# A nanobody against a PPC domain-containing protein

The binder covers a patch of a PPC domain-containing protein where a helix lies beside a group of strands. The helix offers both charged and nonpolar side chains, and one strand offers backbone groups for hydrogen bonding. The binder is a 119-residue nanobody that meets this surface mostly through CDR3.

Target sequence: MKLTNIYVFRVKPDQELSEAILKYCQAKKISSAIVFSIIGSAKNVELGFLKKLPGKFIKKKFQGPLEIVNGSGTIAQKGDQTLLHAHIQISSEKKSIGGHLISAKIFSTAEVVIGEVDQAIKRVNDKYTGLNELKIE

Starting nanobody: EVQLQESGGGLVQAGGSLRLSCAASGRSISSAIMGWFRQAPGKEREFVAEITGSDLSTYYADSVKGRFTISRDNAKNTVYLQMNSLKPEDTAVYYCAALDLSPIVTLYWGQGTQVTVSS

Computed backbone of the complex, before any changes:
Amino acid sequence: MKLTNIYVFRVKPDQELSEAILKYCQAKKISSAIVFSIIGSAKNVELGFLKKLPGKFIKKKFQGPLEIVNGSGTIAQKGDQTLLHAHIQISSEKKSIGGHLISAKIFSTAEVVIGEVDQAIKRVNDKYTGLNELKIE
Amino acid sequence: EVQLQESGGGLVQAGGSLRLSCAASGRSISSAIMGWFRQAPGKEREFVAEITGSDLSTYYADSVKGRFTISRDNAKNTVYLQMNSLKPEDTAVYYCAALDLSPIVTLYWGQGTQVTVSS
């Protein structure tokens, strides 16, 4: 697997981070990529936490302003679908928590770095986990 | 899994109206960001309208603002696009899109419905 292109872009105030990433990928025709970095700040964040297998999540909302200290993940395909699987770490000056990125409304900025790859990154439903898991071909 | 089925396209005279529907199946779309895109022959797919799940905020492309209205009926798992004052430049295939805000955020597409506006 080789890195073919690197993209750097900004998500602006009041934009939703997950939507912004997936819309950017649609516009650039990116279907398989690594999310190398997400940094910025958010007005509010919703994170997912996997509690049981097969895939049982709880969702939790966090009120900002909060730092997005780091984020990483993958852009993958399932049929015609484009899937963003990312985790982020959020913090105030006192507390820190990380989880599955569901949504984040941007406070000042988010800076996103993604790397497009030359091999399809796919997801298939895994019978044991009950989740759409990576399949690299 | 979310499957999206558009309907309501067709031929209409300039100045006329159409209402597009997008029925979702497989899962509730009540929390999803729902949208409409369109693609004219020889052009790239462009954003038309979207509606959030959380606070029902709506956003429109400048070219359709004031003429098109997006709405949703979560009980019917359906999103609508009311298109008024149609112009020949609105001629396109209209696609429904769903952004499923789950731990693996997923963008789904429908197959599209043709809208043709005659002058």
């Amino acid at each position: 697997m080789k890195l073919t292109n690197i993209y750097v872009f900004r998500v602006k105030p009041d934009q939703e981070l997950s939507e912004a990433i997936l819309k950017y990928c649609q516009a650039k025709k990116i279907s398989s990529a690594i999310v190398f970095s997400i940094i910025g700040s958010a007005k509010n964040v919703e994170l997912g936490f996997l509690k049981k297998l097969p895939g049982k999540f709880i969702k939790k909302k966090f009120q900002g302003p909060l730092e997005i200290v780091n984020g990483s993940g993958t852009i993958a395909q399932k049929g015609d679908q484009t899937l963003l699987h990312a985790h982020i770490q959020i913090s105030s000056e006192k507390k820190s928590i990380g989880g599955h990125l569901i949504s984040a409304k941007i406070f000042s900025t988010a800076e996103v770095v993604i790397g497009e790859v030359d091999q399809a990154i796919k997801r298939v439903n895994d019978k044991y986990t009950g989740l759409n898991e990576l399949k690299i071909e | 899994e979310v499957q999206l089925q558009e309907s309501g396209g067709g031929l209409v005279q300039a100045g006329g109206s159409l209402r597009l529907s997008c029925a979702a199946s497989g899962r509730s779309i009540s929390s999803a960001i729902m949208g409409w895109f369109r693609q004219a022959p020889g052009k790239e797919r462009e954003f038309v309208a979207e509606i959030t799940g959380s606070d029902l905020s709506t956003y429109y492309a400048d070219s359709v603002k004031g003429r098109f209205t997006i709405s949703r009926d979560n009980a019917k798992n359906t999103v609508y696009l009311q298109m008024n004052s149609l112009k020949p430049e609105d001629t396109a295939v209209y696609y429904c899109a769903a952004l499923d805000l789950s731990p693996i955020v997923t963008l789904y597409w429908g197959q599209g419905t043709q809208v043709t506006v005659s002058s």

Numbering is sequential along each chain and follows no antibody scheme. All structures and effects on binding here are computed, and none is measured. Each trial makes one or two swaps in the parent sequence, meaning the best design so far, and is compared with it.

## The helix face and the CDR3 tip

Trial 1 makes L99Q and P103Y in CDR3. Predicted binding drops sharply. In the parent, binder L99 rests against E19 and L22 of the target helix, and binder P103 against target F57 and H100. The variant has no reliable pose. A polar amide may suit the helix poorly, or tyrosine may disrupt a turn that proline holds, but the pair cannot be separated here.

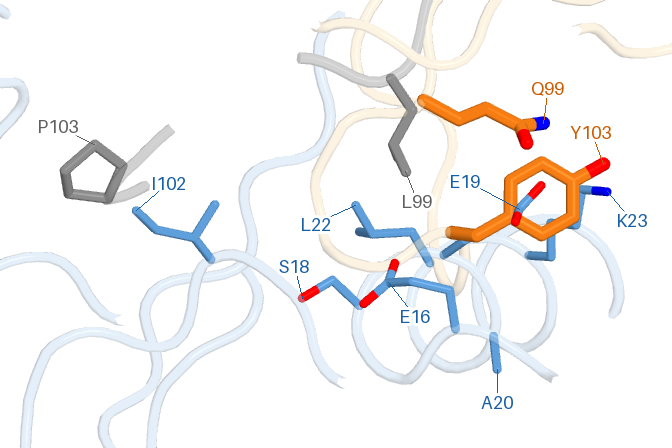
L99Q and P103Y overlaid on the parent pose near target E19, L22 and I102, with old side chains gray, new ones orange and target residues blue. Each close-up shows one of several predicted models, with close polar atoms joined by dashes; the discussion ignores those that don't recur across predictions.

Trial 2 makes L99Y. Per the model, binding moves upward. Tyrosine keeps leucine's contacts with target E19 and L22 and also reaches K23. Its ring probably covers more of the helix, including the nonpolar stems of the charged residues, while its hydroxyl tolerates polar surroundings. Y99 joins the parent sequence.

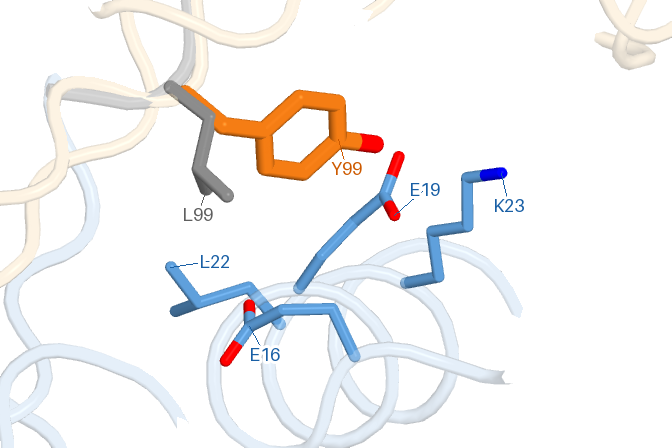
L99Y beside target E16, E19, L22 and K23.

Trial 3 pairs E50N in CDR2 with V105F in CDR3. Against the parent, the prediction is far worse. Binder E50 forms a salt bridge with target K23, though it also sits near the like charge of E19. Binder V105 touches target S18 and I102 and shares a backbone hydrogen bond with L84. The model cannot place the variant with confidence. Losing the salt bridge or crowding a ring into valine's space could each be responsible.

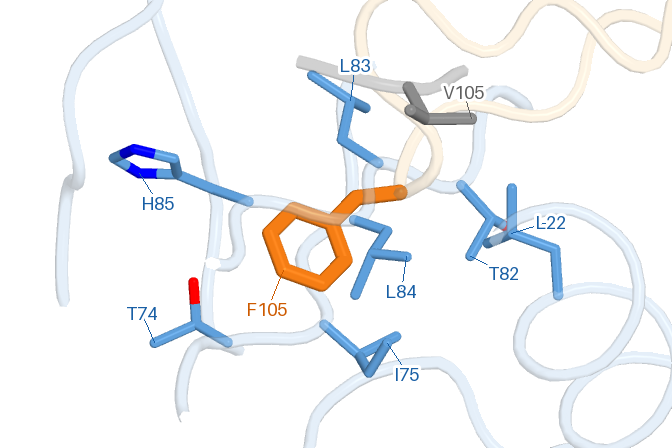
V105F overlaid on the parent pose among target L22, T82, L83, L84 and H85.

Trial 4 makes I33L in CDR1. Predicted binding falls steeply. Binder I33 leans on target E19, and with leucine no dependable pose emerges. The side chains are equal in size, so isoleucine's branch next to the backbone may matter for the loop's shape. The lone contact does not explain so large a loss.

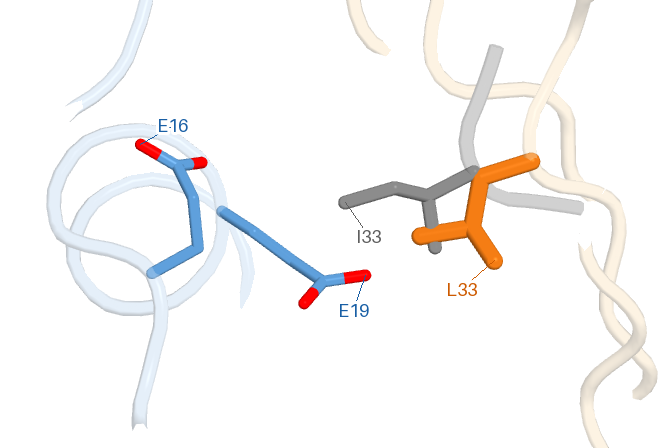
I33L next to target E16 and E19.

Trial 5 makes P103K. Modelled binding moves far downward. Binder P103 sits against target F57 and H100, with a backbone hydrogen bond to H100, whereas lysine only grazes H100. Contacts appear elsewhere, from binder F37, E44 and V105 to target Q26, K29 and L84 respectively, but do not compensate. A compact, rigid ring seems to fit this aromatic patch better than a flexible, charged chain.

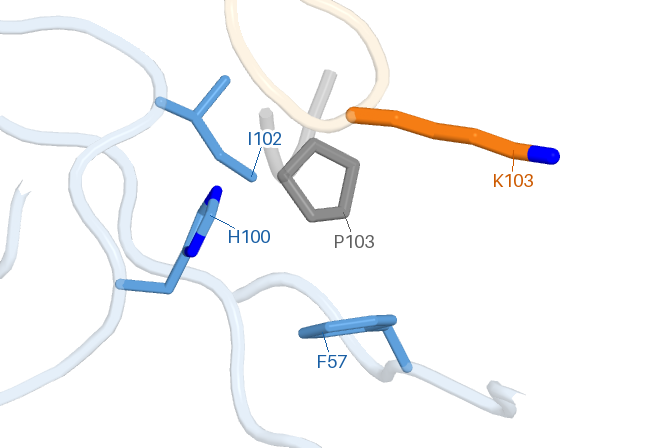
P103K with target F57, H100 and I102.

Trial 6 makes Y99Q. The computed result is far worse than the parent. Tyrosine spans target E19, L22 and K23, while the glutamine variant has no trustworthy pose. This swap is damaging alone, so glutamine may have been enough to sink trial 1. The helix appears to need a substantial nonpolar surface here.

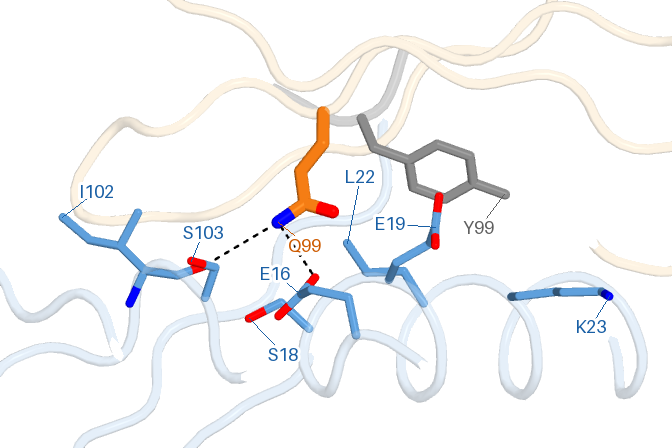
Y99Q facing target S18, E19, L22 and K23.

## CDR3 between the strands and the helix

Trial 7 makes S102T and I104L. Predicted binding rises. Binder residue 102 only brushes the target as either serine or threonine. Binder I104 touches target L83 and H85, and leucine keeps both while extending to R123 and N132. That reach could help, as could threonine stiffening the loop, and this trial credits neither alone. Both swaps are carried forward.

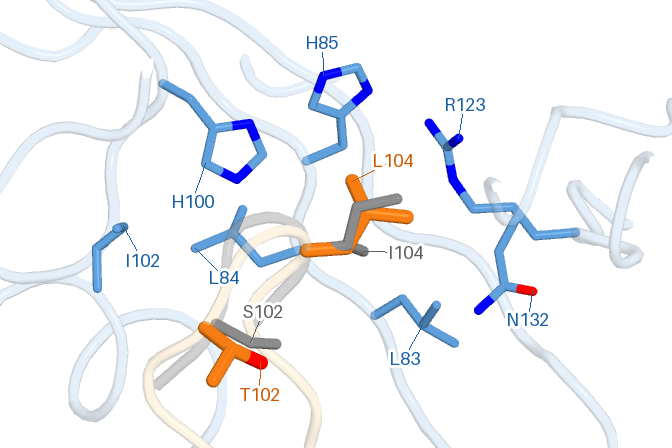
S102T and I104L near target L83, H85, H100, R123 and N132.

Trial 8 makes L107R. In the model, binding moves well below the parent's. Binder L107 pairs its backbone with target T82, and the arginine variant yields no convincing pose. Arginine has the same backbone groups, so the likely trouble is a long, charged side chain that unsettles the pairing.

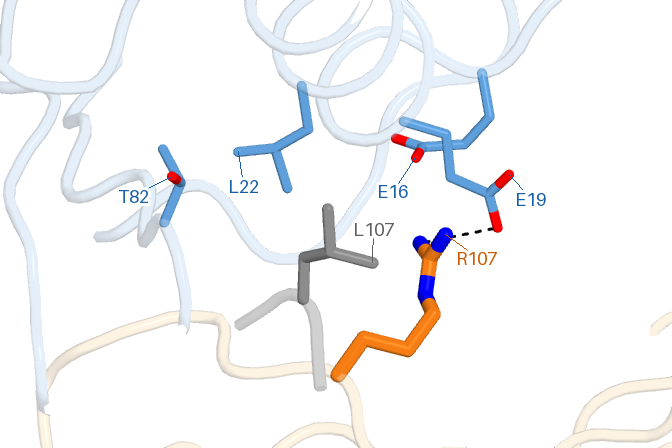
L107R with target E16, E19, L22 and T82.

Trial 9 makes Y99L. The prediction comes out worse than the parent. Leucine holds target E19 and L22 but gives up K23, mirroring trial 2. The advantage of tyrosine therefore persists after the swaps at binder positions 102 and 104.

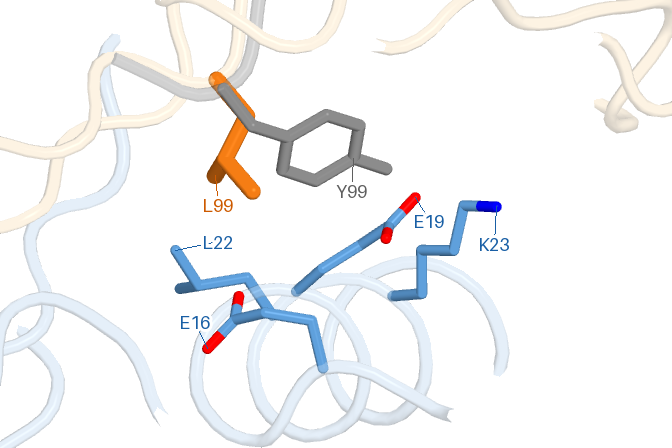
Y99L against target E16, E19, L22 and K23.

Trial 10 makes L104T. Predicted binding drops a long way. Threonine stays on target L83 and gains a backbone hydrogen bond to H100, but loses H85, R123 and N132. A short, polar side chain probably leaves this site underfilled, and the new bond does not make up for it.

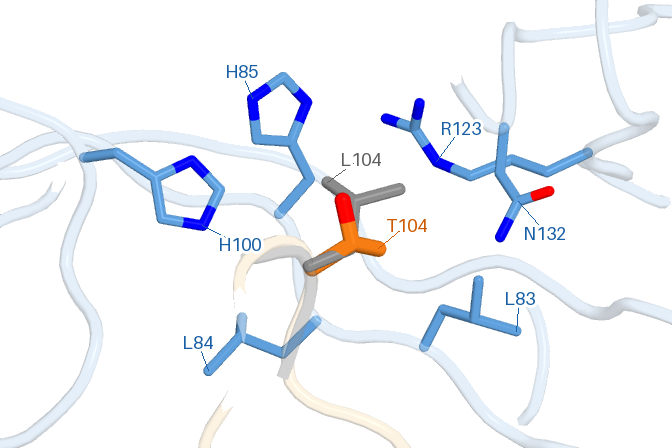
L104T among target L83, H85, H100, R123 and N132.

Trial 11 makes V105T. Per the model, binding improves. The backbone hydrogen bond to target L84 and the contact with S18 remain, while side-chain contact shifts from target I102 to L22. Threonine keeps valine's shape and adds a hydroxyl, which may suit the neighboring serine. No new hydrogen bond appears, however, so the contacts do not settle the cause. T105 enters the parent sequence.

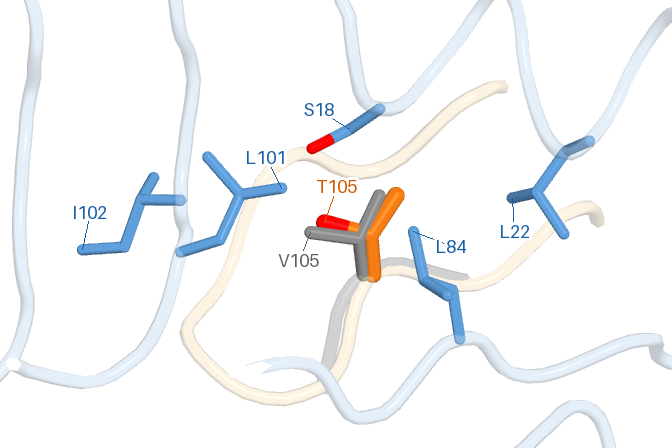
V105T beside target S18, L22, L84 and I102.

Trial 12 makes L107F. The computed outcome is far worse than the parent. Phenylalanine preserves the backbone bond to target T82 and adds contact with Q26. Those contacts do not account for the loss, although a broad ring could strain the fit beside the helix.

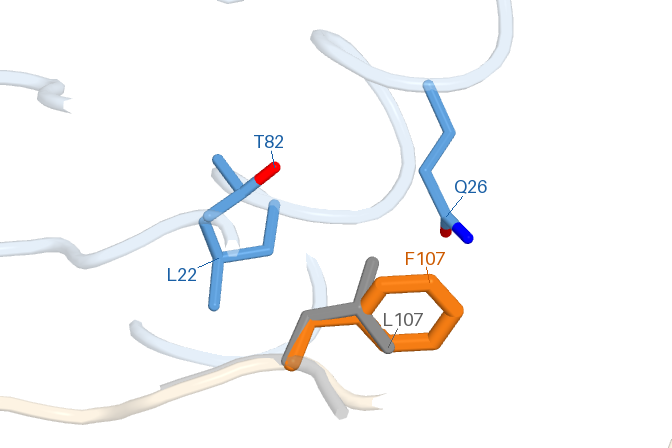
L107F with target L22, Q26 and T82.

Trial 13 makes L107K. Predicted binding falls heavily. The parent's backbone pairing with target T82 gives way to a complex the model cannot define. Lysine, arginine and phenylalanine all fare badly, suggesting that this position needs both leucine's nonpolar character and its modest bulk.

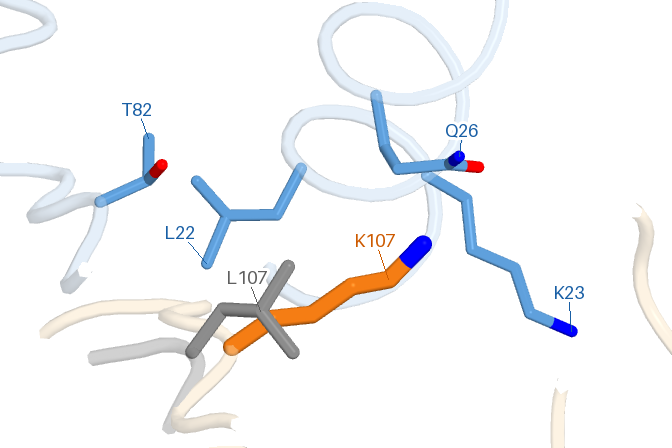
L107K overlaid on the parent pose near target L22, K23, Q26 and T82.

Trial 14 makes L104V and T105V. Modelled binding moves sharply downward. Binder V104 retains target L83 and H85 but falls short of R123 and N132. Binder V105 keeps threonine's contacts and adds target I102. Reversing trial 11 probably costs something, and shortening residue 104 may cost more, but their shares are unresolved.

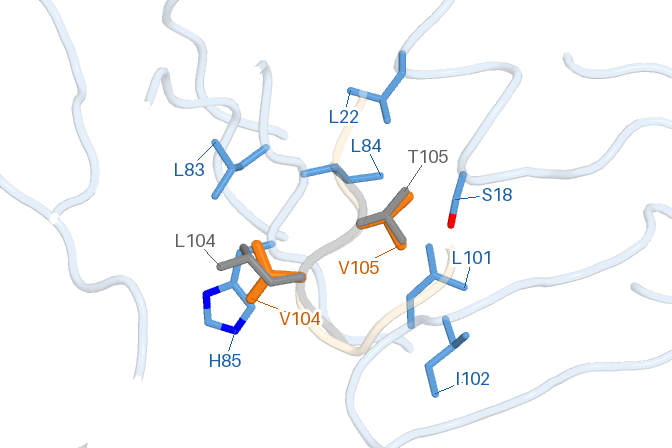
L104V and T105V among target S18, L22, L83, H85 and I102.

## The strand edge and the flanks of CDR3

Trial 15 makes Y108W. Compared with the parent, the prediction is worse. Both rings lie against target Q81. With tryptophan, however, binder E1 loses its hydrogen bond to Q81 and binder T106 loses contact with target L83. The larger ring seems to disturb its neighbors without finding a new partner.

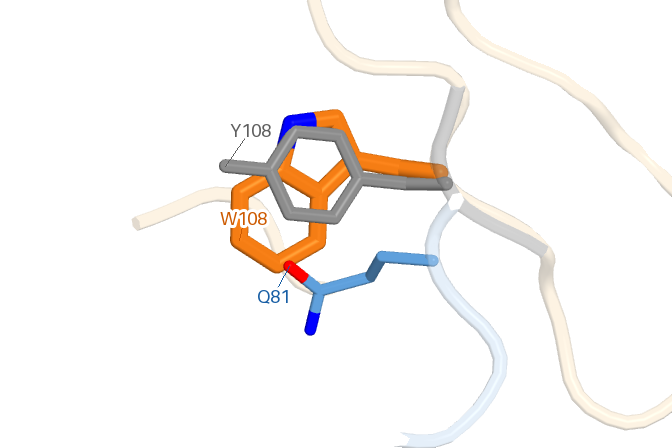
Y108W against target Q81.

Trial 16 makes T106L. Predicted binding drops steeply. Binder T106 lies on target Q81 and L83, between the two binder residues that pair with the strand's backbone. With leucine, no reliable pose is found. Threonine is small and favors an extended backbone, so leucine may crowd or loosen this segment.

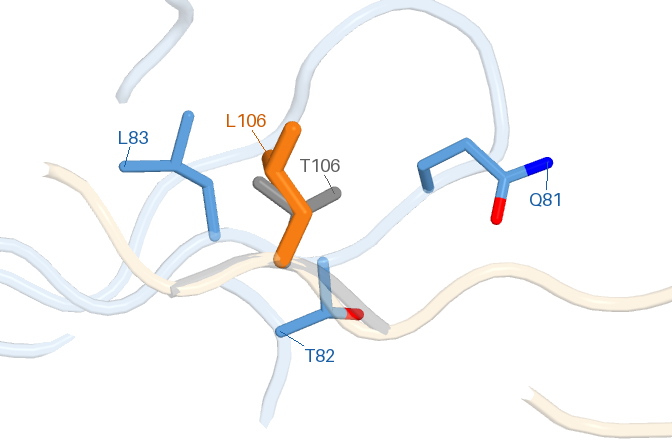
T106L along target Q81, T82 and L83.

Trial 17 makes L104I. Per the model, binding moves neither up nor down to any clear degree, and the parent keeps leucine. Isoleucine touches target L83 and H85 but not R123 or N132, so those outer contacts look dispensable. Valine has the same partners in trial 14, which suggests that nonpolar volume matters more than reach. This also cautions against crediting trial 7 to leucine alone.

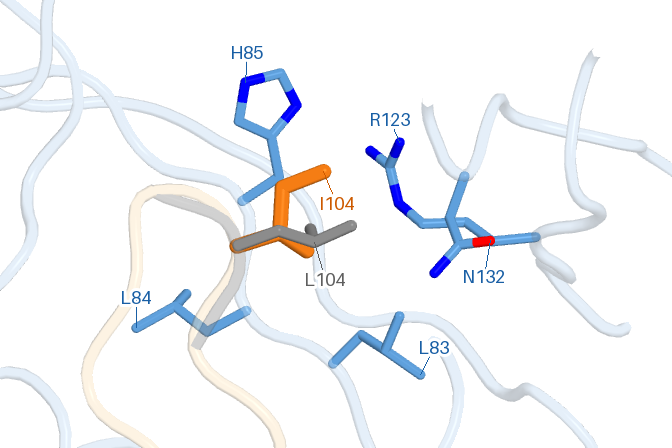
L104I with target L83, H85, R123 and N132.

Trial 18 makes L101R and T102H. The computed result is far worse than the parent. Binder L101 only skims target E16, S18, I102 and S103, and binder T102 skims target L101 and I102. The variant cannot be placed with confidence. Such light contacts do not explain the loss, though either swap might alter the loop's shape.

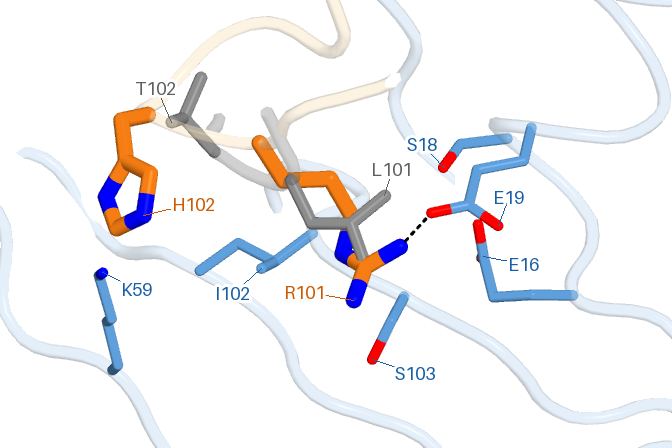
L101R and T102H near target E16, S18, E19, I102 and S103.

## The assembled interface

The best design overall is the one from trial 11, carrying L99Y, S102T, I104L and V105T. Its predicted binding is far better than the starting nanobody's, and its interface is modelled with confidence.

Final nanobody: EVQLQESGGGLVQAGGSLRLSCAASGRSISSAIMGWFRQAPGKEREFVAEITGSDLSTYYADSVKGRFTISRDNAKNTVYLQMNSLKPEDTAVYYCAAYDLTPLTTLYWGQGTQVTVSS

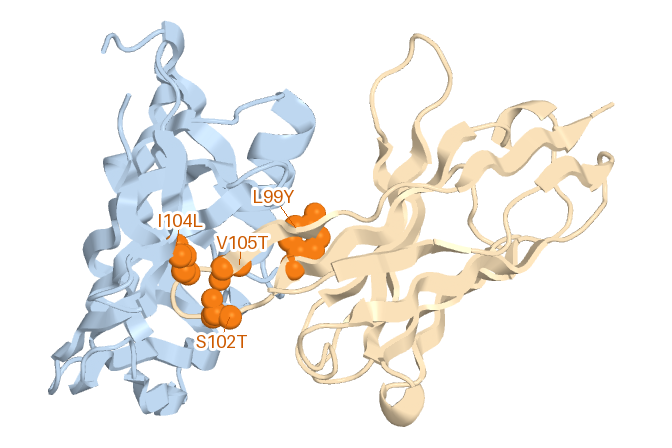
The whole final complex, with the target pale blue, the binder pale orange and the side chains that differ from the start as orange spheres.

## What this target wants

The predictions favor a CDR3 that pairs with the target's strand, through backbone bonds from binder 105 to target L84 and from binder 107 to target T82. Along this segment they prefer threonine at 105 and 106, leucine at 107 and tyrosine at 108. Binder 104 needs a nonpolar side chain the size of leucine or isoleucine against target L83 and H85, and proline at 103 suits target F57 and H100.

On the helix, the predictions favor tyrosine at binder 99 across target E19, L22 and K23, and isoleucine at 33 against E19. The best design also keeps salt bridges from binder E50, E44 and E1 to target K23, K29 and K78 respectively, though none is tested alone.

The predictions disfavor glutamine at binder 99, lysine at 103, threonine at 104, positive charge at 107, and extra bulk at 106, 107 or 108. Even a similar side chain, such as leucine at 33, or an added contact, as with phenylalanine at 107, can come with a large predicted loss.